Side-chain substitutions in an antibody Fv against a plant transposon polyprotein

The target was the retrovirus-related Pol polyprotein from transposon TNT 1-94 of Lithospermum erythrorhizon, possibly a single domain of it.

Target sequence: MGGKSLKVENFTRRNSFSLWQIKVRALLKREGFWTPLLKPAPNPEPENMAHSMLLLSLEDDIIAEVSEQDIVAELWCKLENLYMTKSLTNKLILKQRLFGLRM

Starting Fv, with heavy (HC) and light (LC) chains each numbered sequentially: VH: QVQLQQSGDDLVKPGASVKLSCKASGYTFTDYNMDWIKQRPGQGLEWIGRIRPDNGKIYYNEIFKGKATLTVDISSSTAYIQLSSLSSEDSAVYFCARGDRRIGQDDYWGQGTSVTVSS VL: DIQMTQSPASLSASVGETVTITCRTSGDVDPFLAWYQQKQGKSPQLLVYNAEFPADGVPSRFSGSGSVTQYTLKISSLQPEDFGNYYCQHYTYSSITFGGGTKVEIK

The predicted pose of the binder on its target:
Amino acid sequence: MGGKSLKVENFTRRNSFSLWQIKVRALLKREGFWTPLLKPAPNPEPENMAHSMLLLSLEDDIIAEVSEQDIVAELWCKLENLYMTKSLTNKLILKQRLFGLRM
Amino acid sequence: QVQLQQSGDDLVKPGASVKLSCKASGYTFTDYNMDWIKQRPGQGLEWIGRIRPDNGKIYYNEIFKGKATLTVDISSSTAYIQLSSLSSEDSAVYFCARGDRRIGQDDYWGQGTSVTVSS
Amino acid sequence: DIQMTQSPASLSASVGETVTITCRTSGDVDPFLAWYQQKQGKSPQLLVYNAEFPADGVPSRFSGSGSVTQYTLKISSLQPEDFGNYYCQHYTYSSITFGGGTKVEIK
Repeated sequence: MGGKSLKVENFTRRNSFSLWQIKVRALLKREGFWTPLLKPAPNPEPENMAHSMLLLSLEDDIIAEVSEQDIVAELWCKLENLYMTKSLTNKLILKQRLFGLRM
Repeated sequence: QVQLQQSGDDLVKPGASVKLSCKASGYTFTDYNMDWIKQRPGQGLEWIGRIRPDNGKIYYNEIFKGKATLTVDISSSTAYIQLSSLSSEDSAVYFCARGDRRIGQDDYWGQGTSVTVSS
Repeated sequence: DIQMTQSPASLSASVGETVTITCRTSGDVDPFLAWYQQKQGKSPQLLVYNAEFPADGVPSRFSGSGSVTQYTLKISSLQPEDFGNYYCQHYTYSSITFGGGTKVEIK
């Protein structure tokens, strides 16, 4: 990717996990790495790239907490388990504010 | 080809313990998780827990903590569930199922082992 | 904990009809939701994983969709061999739960 910088700020203990997650999912979709997270393929390199992109979008103390998850789907699930709010209303409001109606 | 061969059905008395086995073949045992699922007669599916053979880590459904104990023997590619302090509520079919770590769900299932607890 | 509500509990339909089964979750499980089919006396079989992807060998008449808290399994052109029970499942890292099931009966 030209430039190589992600436009999404890292997830930190000081910002919203829900908002960060929505933005990172959108970035992964734009860069072509969302499908490798969802659908296994014989070639693991796109999946490894998705894992690296997700890991590097985290602040260092968060990385230390999730370093054992070496598969991108596991990493995604672990982050949800640790930081995701269970509030349906809050998550839906954030999605509506950022992206409008979802399909 | 992937196969999960479960141990034979058991008839047991209340208060006893039983240990069920699930022998895996056709794949690298340590590359996948193993789930255990309970199904009472005429009822739905109930997840008991998951064990990762590669590191021994176990995740239990909270209601089965103290009831179920999951283990593996890597050298024989076999997963085990021990059910303790059996009561009539434990009478069910118990399935093992292979969990794909990449997609996280149960793509191959054993044939099930029926446990009947009778007084 | 994430609660799962699967509906309907049962349905009857004729061969050739299209039916829809719904799974609602109390929290966002996107994308980690799967669908299973269990025929009487048999082990469950995976139909759909990660909301929308068919498992290997699953007929194209089975399709999954949905996001966030509402997911559907659609069976287009229902066949006689499709009768049985259907279950949704979410599988976040520390919480795995099956829906209550839907019994599909062929008229």

Every structure and binding outcome described here was computed, and none was measured.

The first step, LC Phe32Tyr + LC Phe53Leu, was predicted to be strongly deleterious. In the starting design, LC Phe32 of CDR-L1 lay against the target's helical Trp76 and Cys77, and LC Phe53 of CDR-L2 covered target Leu38 and Lys39. The variant could not be placed reliably on the target. A hydroxyl may have been unwelcome at the first site, or the flat ring missed at the second, but the effects could not be separated. The starting design remained the parent.

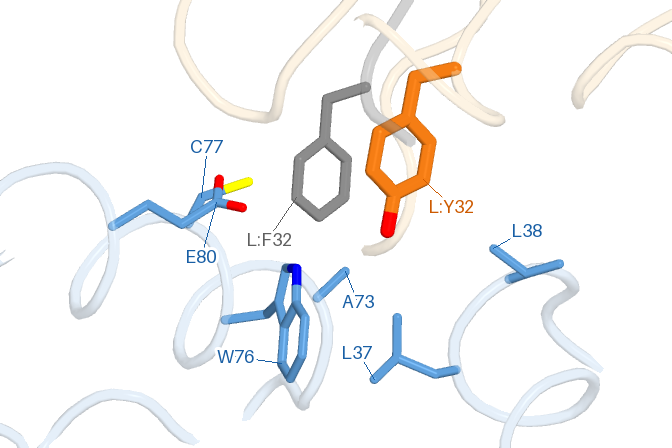
LC Phe32Tyr near target Leu38, Trp76 and Cys77, with the old side chain in gray, the new one in orange and target residues in blue. Dashes in these pictures mark polar contacts in a single prediction; the discussion ignores those that don't recur across predictions.

HC Gly104Phe was expected to help, and plainly so. The glycine, in CDR-H3, had made no lasting contact, whereas the new ring settled against Ala73, Glu74 and Cys77 on a target helix. Covering this surface with a nonpolar group probably outweighed the loss of a hydrogen bond between LC Ser94 and target Asn81. This variant became the parent.

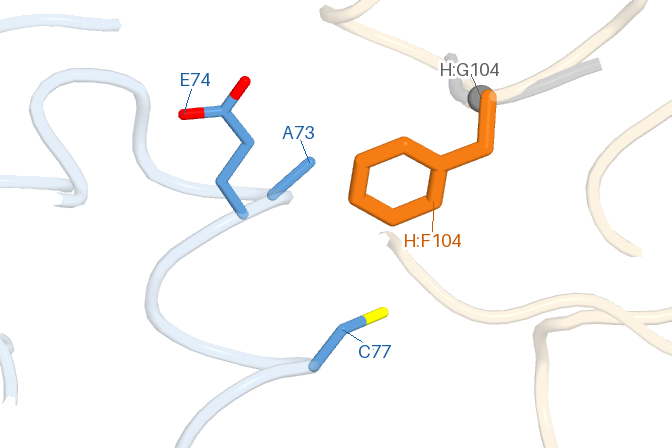
HC Gly104Phe with target Ala73, Glu74 and Cys77.

LC Phe32Leu + LC Tyr49Ala was predicted to be neutral. Leucine kept the packing on target Trp76 and Cys77, suggesting that an aliphatic group could stand in for the ring. The framework tyrosine had only grazed target Leu38, Lys39 and Pro40, and alanine lost touch with them. The Fv also shifted, gaining interactions of LC Asp28 and Asp30 with target Arg25 while losing others, including the hydrogen bond from HC Arg102 to the backbone of target Ala41. Gains and losses apparently balanced, and the parent was kept.

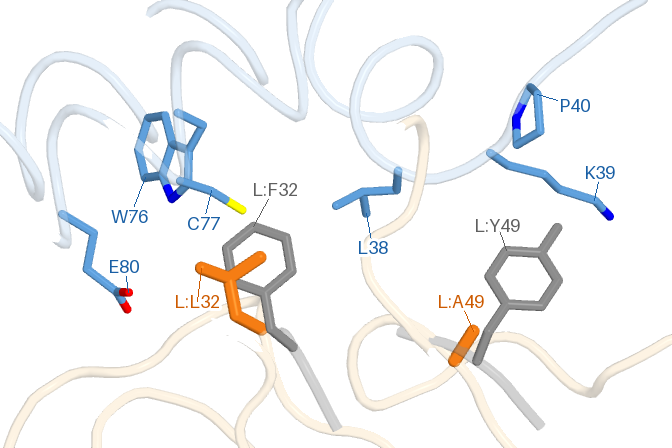
LC Phe32Leu + LC Tyr49Ala with target Leu38, Lys39, Pro40, Trp76 and Cys77.

A large penalty was predicted for HC Arg101Ser + LC Phe32Gln. In the parent, this CDR-H3 arginine formed salt bridges with target Asp70 and Glu74 and rested on Ile71. Serine offered neither the charge nor the reach, while glutamine put a polar amide where phenylalanine had met target Trp76 and Cys77. Either change could have explained why no dependable complex emerged, and neither was retained.

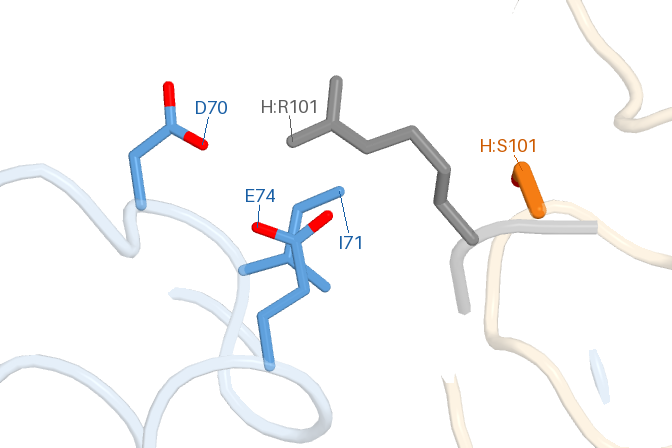
HC Arg101Ser with target Asp70, Ile71 and Glu74.

The next step, HC Arg101Ala + LC Ser94Ala, was expected to hurt. The salt bridges from HC position 101 to target Asp70 and Glu74 disappeared, leaving a glancing contact with Ile71. In CDR-L3, LC position 94 gave up its faint contact with target Asn81, and LC Tyr93 traded a hydrogen bond to target Lys78 for packing on Glu74. The missing charge seemed the likeliest cause, although it was not tested alone. The parent stood.

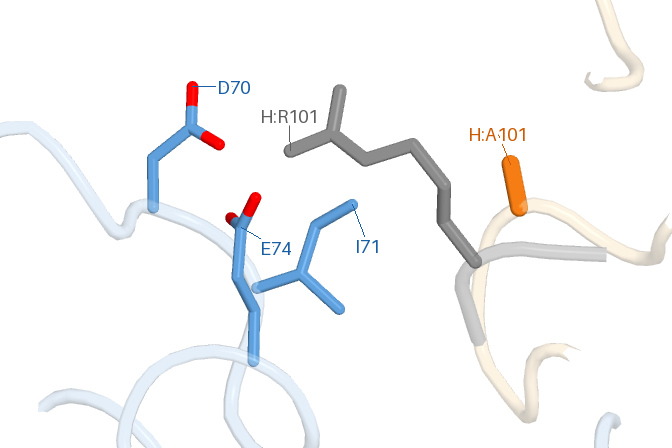
HC Arg101Ala beside target Asp70, Ile71 and Glu74.

For LC Tyr93Ser, the prediction was neutral. The tyrosine had lain across target Cys77 and Lys78 and hydrogen-bonded to Lys78 and Asn81. Serine merely brushed Cys77, and LC Phe32 lost its own contact with that residue. The contacts did not explain why so much could be given up so cheaply, though polar bonds exposed to water often contribute little net energy. The substitution was not carried forward.

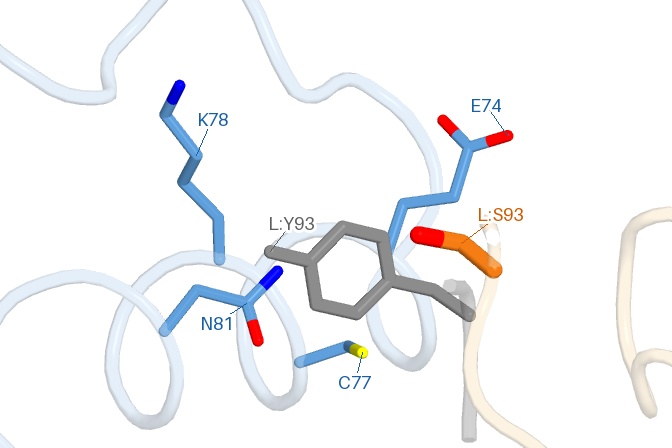
LC Tyr93Ser with target Glu74, Cys77, Lys78 and Asn81.

HC Arg101Ala + HC Phe104Tyr was predicted to be severely deleterious. It again removed the arginine facing target Asp70 and Glu74, and it added a hydroxyl to the ring lying on target Ala73, Glu74 and Cys77. No convincing binding mode was found. Because the earlier pair containing HC Arg101Ala had fared less badly, the hydroxyl may have added a cost, but the differing partner substitutions left that uncertain. The parent was unchanged.

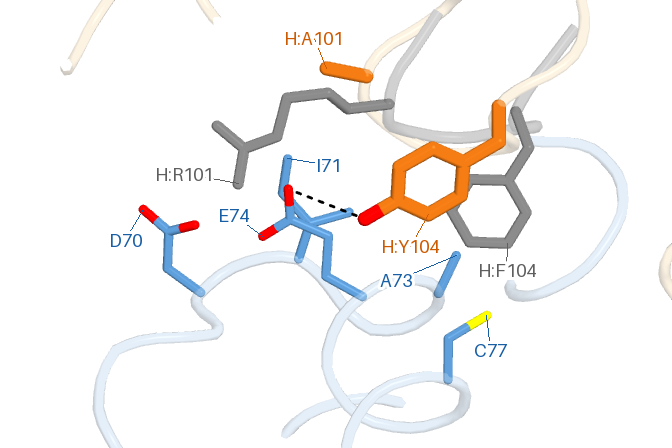
HC Arg101Ala + HC Phe104Tyr with target Asp70, Ile71, Ala73, Glu74 and Cys77.

LC Pro31Ala was expected neither to help nor to hurt. The CDR-L1 proline had nestled against target Trp34 and Leu38, which alanine no longer touched steadily. Neighboring residues may have compensated, since LC Asp28 gained packing on target Met84 and LC Asp30 a hydrogen bond to Trp76, although that aspartate also approached the like charge of target Glu80. Proline was retained.

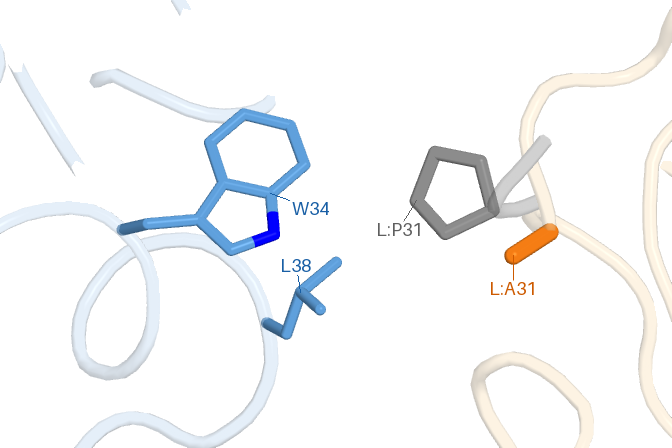
LC Pro31Ala with target Trp34 and Leu38.

With LC Asn50Leu, the predicted effect was strongly deleterious. The CDR-L2 asparagine had both packed against target Leu38 and hydrogen-bonded to its backbone. Leucine was similar in size but could not make that bond, and the variant had no trustworthy placement. A nonpolar side chain presumably left the target's backbone group covered and without a partner. The parent kept its asparagine.

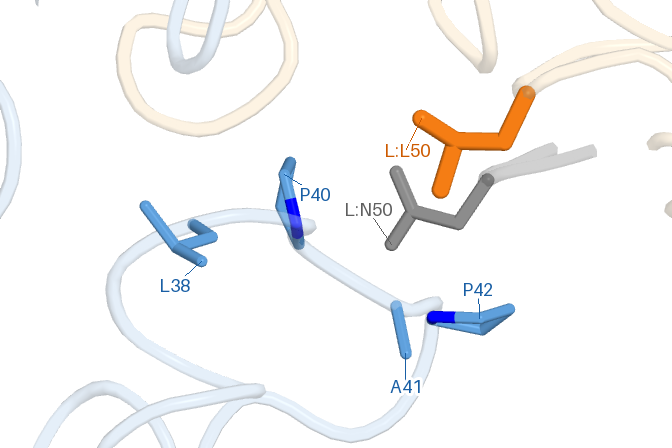
LC Asn50Leu near target Leu38, Pro40, Ala41 and Pro42.

HC Arg102Tyr was expected to hurt badly. This CDR-H3 arginine lay along the target's loop residues Pro40 and Ile71, hydrogen-bonded to the backbone of Ala41 and formed a salt bridge with Glu47. Tyrosine had nonpolar surface and a hydrogen-bond donor but lacked the charge and flexibility, which may explain why the complex could no longer be modelled with confidence. It was not adopted.

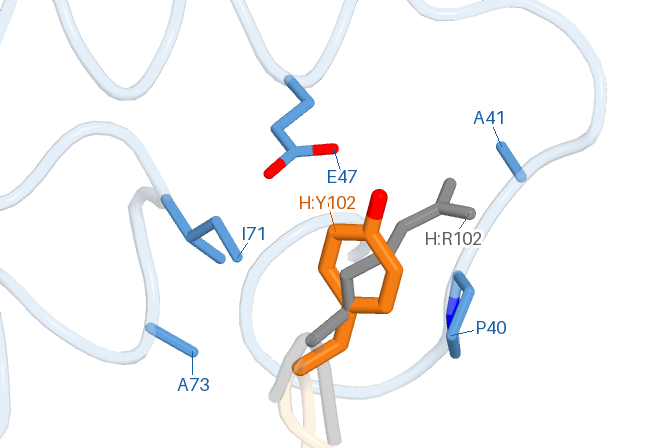
HC Arg102Tyr with target Pro40, Ala41, Glu47 and Ile71.

The pair HC Arg102Thr + LC Ser94Thr was also predicted to be highly deleterious, and gave no reliable complex. Threonine was short and uncharged, an unlikely replacement for an arginine that reached past target Pro40 and Ile71 to Glu47. LC Ser94 had scarcely met target Asn81, so suspicion fell mainly on the HC substitution, without proof. Both were dropped.

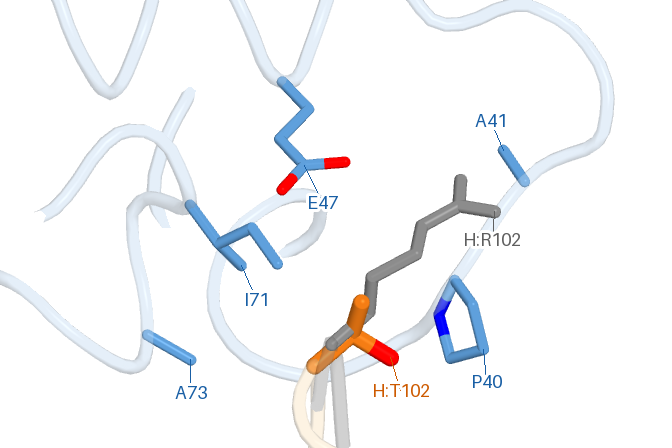
HC Arg102Thr beside target Pro40, Ala41, Glu47 and Ile71.

LC Tyr49His was predicted to be plainly deleterious. The tyrosine's light contact with target Leu38, Lys39 and Pro40 shrank to a light contact with Leu38, while LC Phe32 gained packing on target Leu37. These small changes did not account for the result, particularly as alanine had been tolerated here alongside LC Phe32Leu. The parent stayed as it was.

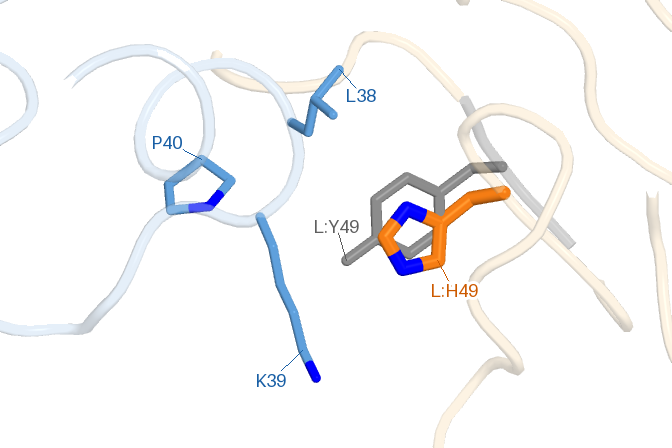
LC Tyr49His with target Leu38, Lys39 and Pro40.

HC Arg102Phe was expected to hurt greatly. A phenyl ring might in principle have covered target Pro40 and Ile71 as the arginine did, but it had nothing to offer Glu47 or the backbone of Ala41. No well-defined complex resulted, suggesting that nonpolar bulk was insufficient at this site. Arginine remained in the parent.

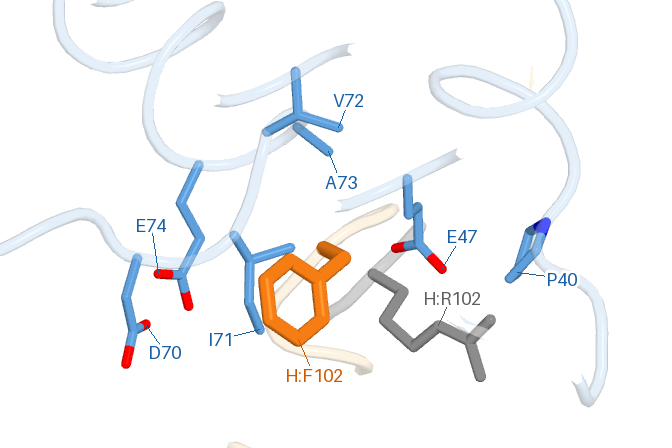
HC Arg102Phe, laid onto the parent's pose, with target Pro40, Glu47, Asp70 and Ile71.

LC Tyr91Pro + LC Thr92Lys was predicted to be strongly beneficial. Neither new CDR-L3 residue held a steady contact with the target; the tyrosine had made none, and the threonine's packing on target Cys77 was lost. Elsewhere, LC Asp30 gained a backbone hydrogen bond with target Arg25, LC Phe32 exchanged target Cys77 for Leu38, and LC Ser94 regained its hydrogen bond to target Asn81. HC Phe104 lost contact with target Ala73, and LC Tyr93 its hydrogen bond to target Lys78.

The benefit thus appeared indirect. Proline restricts backbone motion and may have favored a loop shape that seated its neighbors better, but the lysine could also have contributed, and neither was tested alone. The pair was carried forward as the new parent.

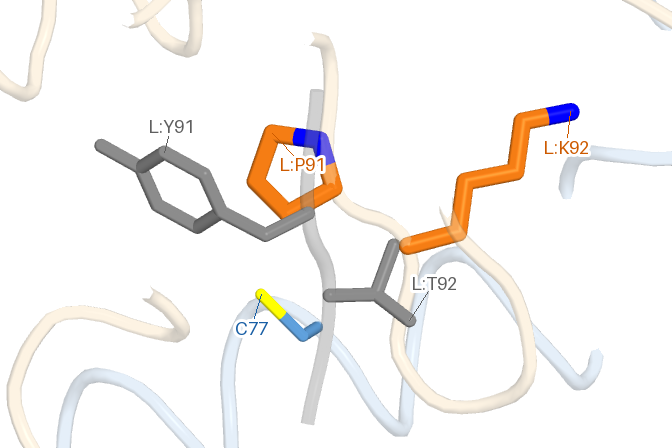
LC Tyr91Pro + LC Thr92Lys with target Cys77.

On this parent, HC Arg102Ile + LC Phe53Tyr was expected to hurt severely. The arginine still packed on target Pro40 and Ile71 and paired with Glu47, an ionic interaction that isoleucine could not supply. The other substitution added a hydroxyl to the ring covering target Leu38 and Lys39. The variant found no secure placement and was set aside. Earlier results made the loss of arginine a sufficient explanation, leaving the tyrosine's effect unknown.

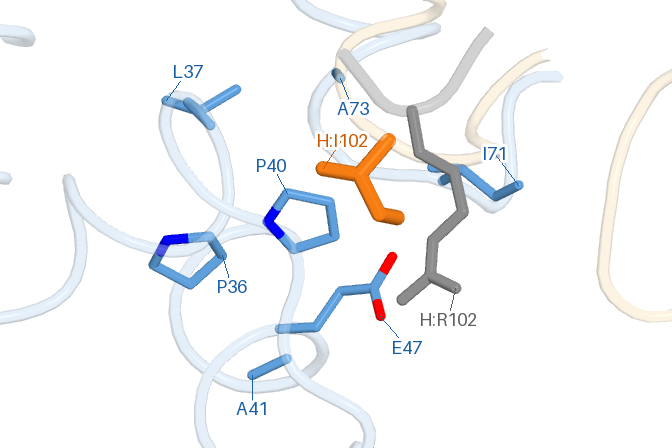
HC Arg102Ile with target Pro40, Ala41, Glu47 and Ile71.

A strongly deleterious effect was predicted for LC Phe32Pro. The phenylalanine had spanned target Leu38 and Trp76, whereas proline made no lasting contact, and the Fv moved. HC Arg101 gained a salt bridge with target Asp70, HC Phe104 met target Ala73 and LC Lys92 met target Cys77. However, HC Arg102 lost target Ile71, LC Asp30 its bond with target Arg25, and LC Tyr93 its packing on target Asn81. Proline was probably too short for the hydrophobic patch and may also have distorted CDR-L1. The parent was kept.

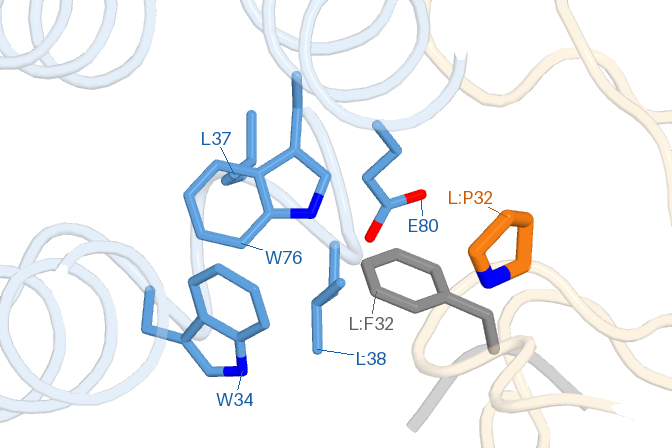
LC Phe32Pro with target Trp34, Leu38 and Trp76.

HC Arg102Pro was predicted to be markedly deleterious. In place of the long cation that crossed target Pro40 and Ile71 to meet Glu47, it put a compact, uncharged ring that also constrained the CDR-H3 backbone. As with the other replacements here, no credible complex was obtained, pointing to a shared need for arginine's reach and charge. The substitution was not retained.

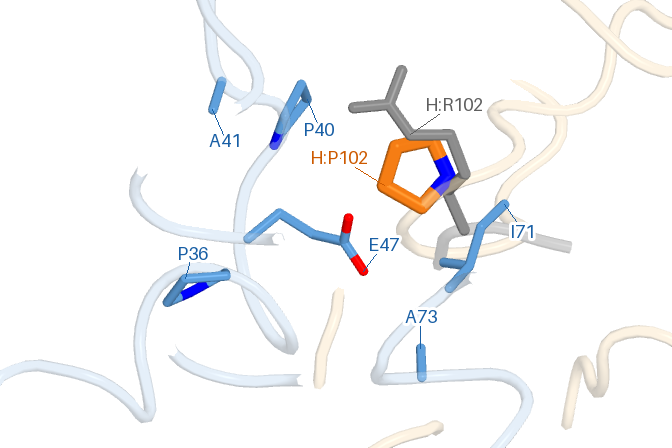
HC Arg102Pro with target Pro40, Ala41, Glu47 and Ile71.

The best design overall carried HC Gly104Phe + LC Tyr91Pro + LC Thr92Lys. It was predicted to be far better than the starting Fv, with a confidently modelled interface.

Final sequence: VH: QVQLQQSGDDLVKPGASVKLSCKASGYTFTDYNMDWIKQRPGQGLEWIGRIRPDNGKIYYNEIFKGKATLTVDISSSTAYIQLSSLSSEDSAVYFCARGDRRIFQDDYWGQGTSVTVSS VL: DIQMTQSPASLSASVGETVTITCRTSGDVDPFLAWYQQKQGKSPQLLVYNAEFPADGVPSRFSGSGSVTQYTLKISSLQPEDFGNYYCQHPKYSSITFGGGTKVEIK

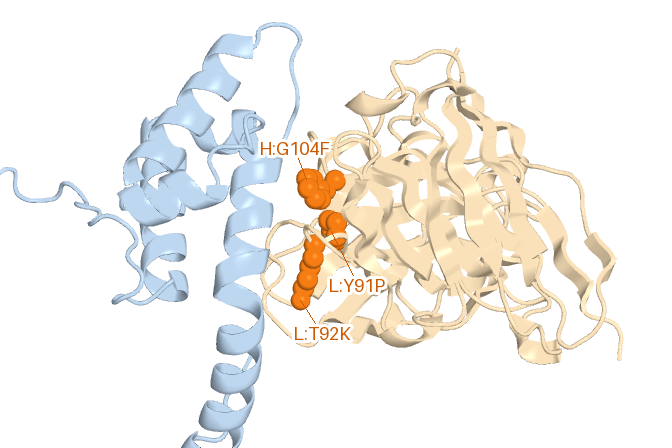
The whole final complex, with the target in pale blue, the Fv in pale orange and side chains that differ from the start as orange spheres.

Taken together, the predictions favored long, positive side chains facing the target's acidic residues. HC Arg102, lying on target Pro40 and Ile71 and paired with Glu47, had the strongest support, since every variant lacking it fared far worse. Keeping HC Arg101, which shared target Glu74 with HC Arg52 in the final model, was also favored, although it was only replaced in paired substitutions.

The predictions further favored hydrophobic cover, with phenylalanine at HC position 104 against target Glu74 and Cys77, and a sizeable nonpolar residue at LC position 32 against target Trp76. Beside target Leu38, they preferred the hydrogen-bonding LC Asn50 to leucine, and LC Phe53 was never improved upon. LC Pro91 and Lys92 were favored as a pair despite lacking steady target contacts, while LC positions 31 and 93 tolerated smaller residues. The changes to avoid, on these predictions, were uncharged replacements for the CDR-H3 arginines, leucine at LC position 50, histidine at LC position 49 and proline at LC position 32, with less certain evidence against polar groups at LC position 32 and HC position 104.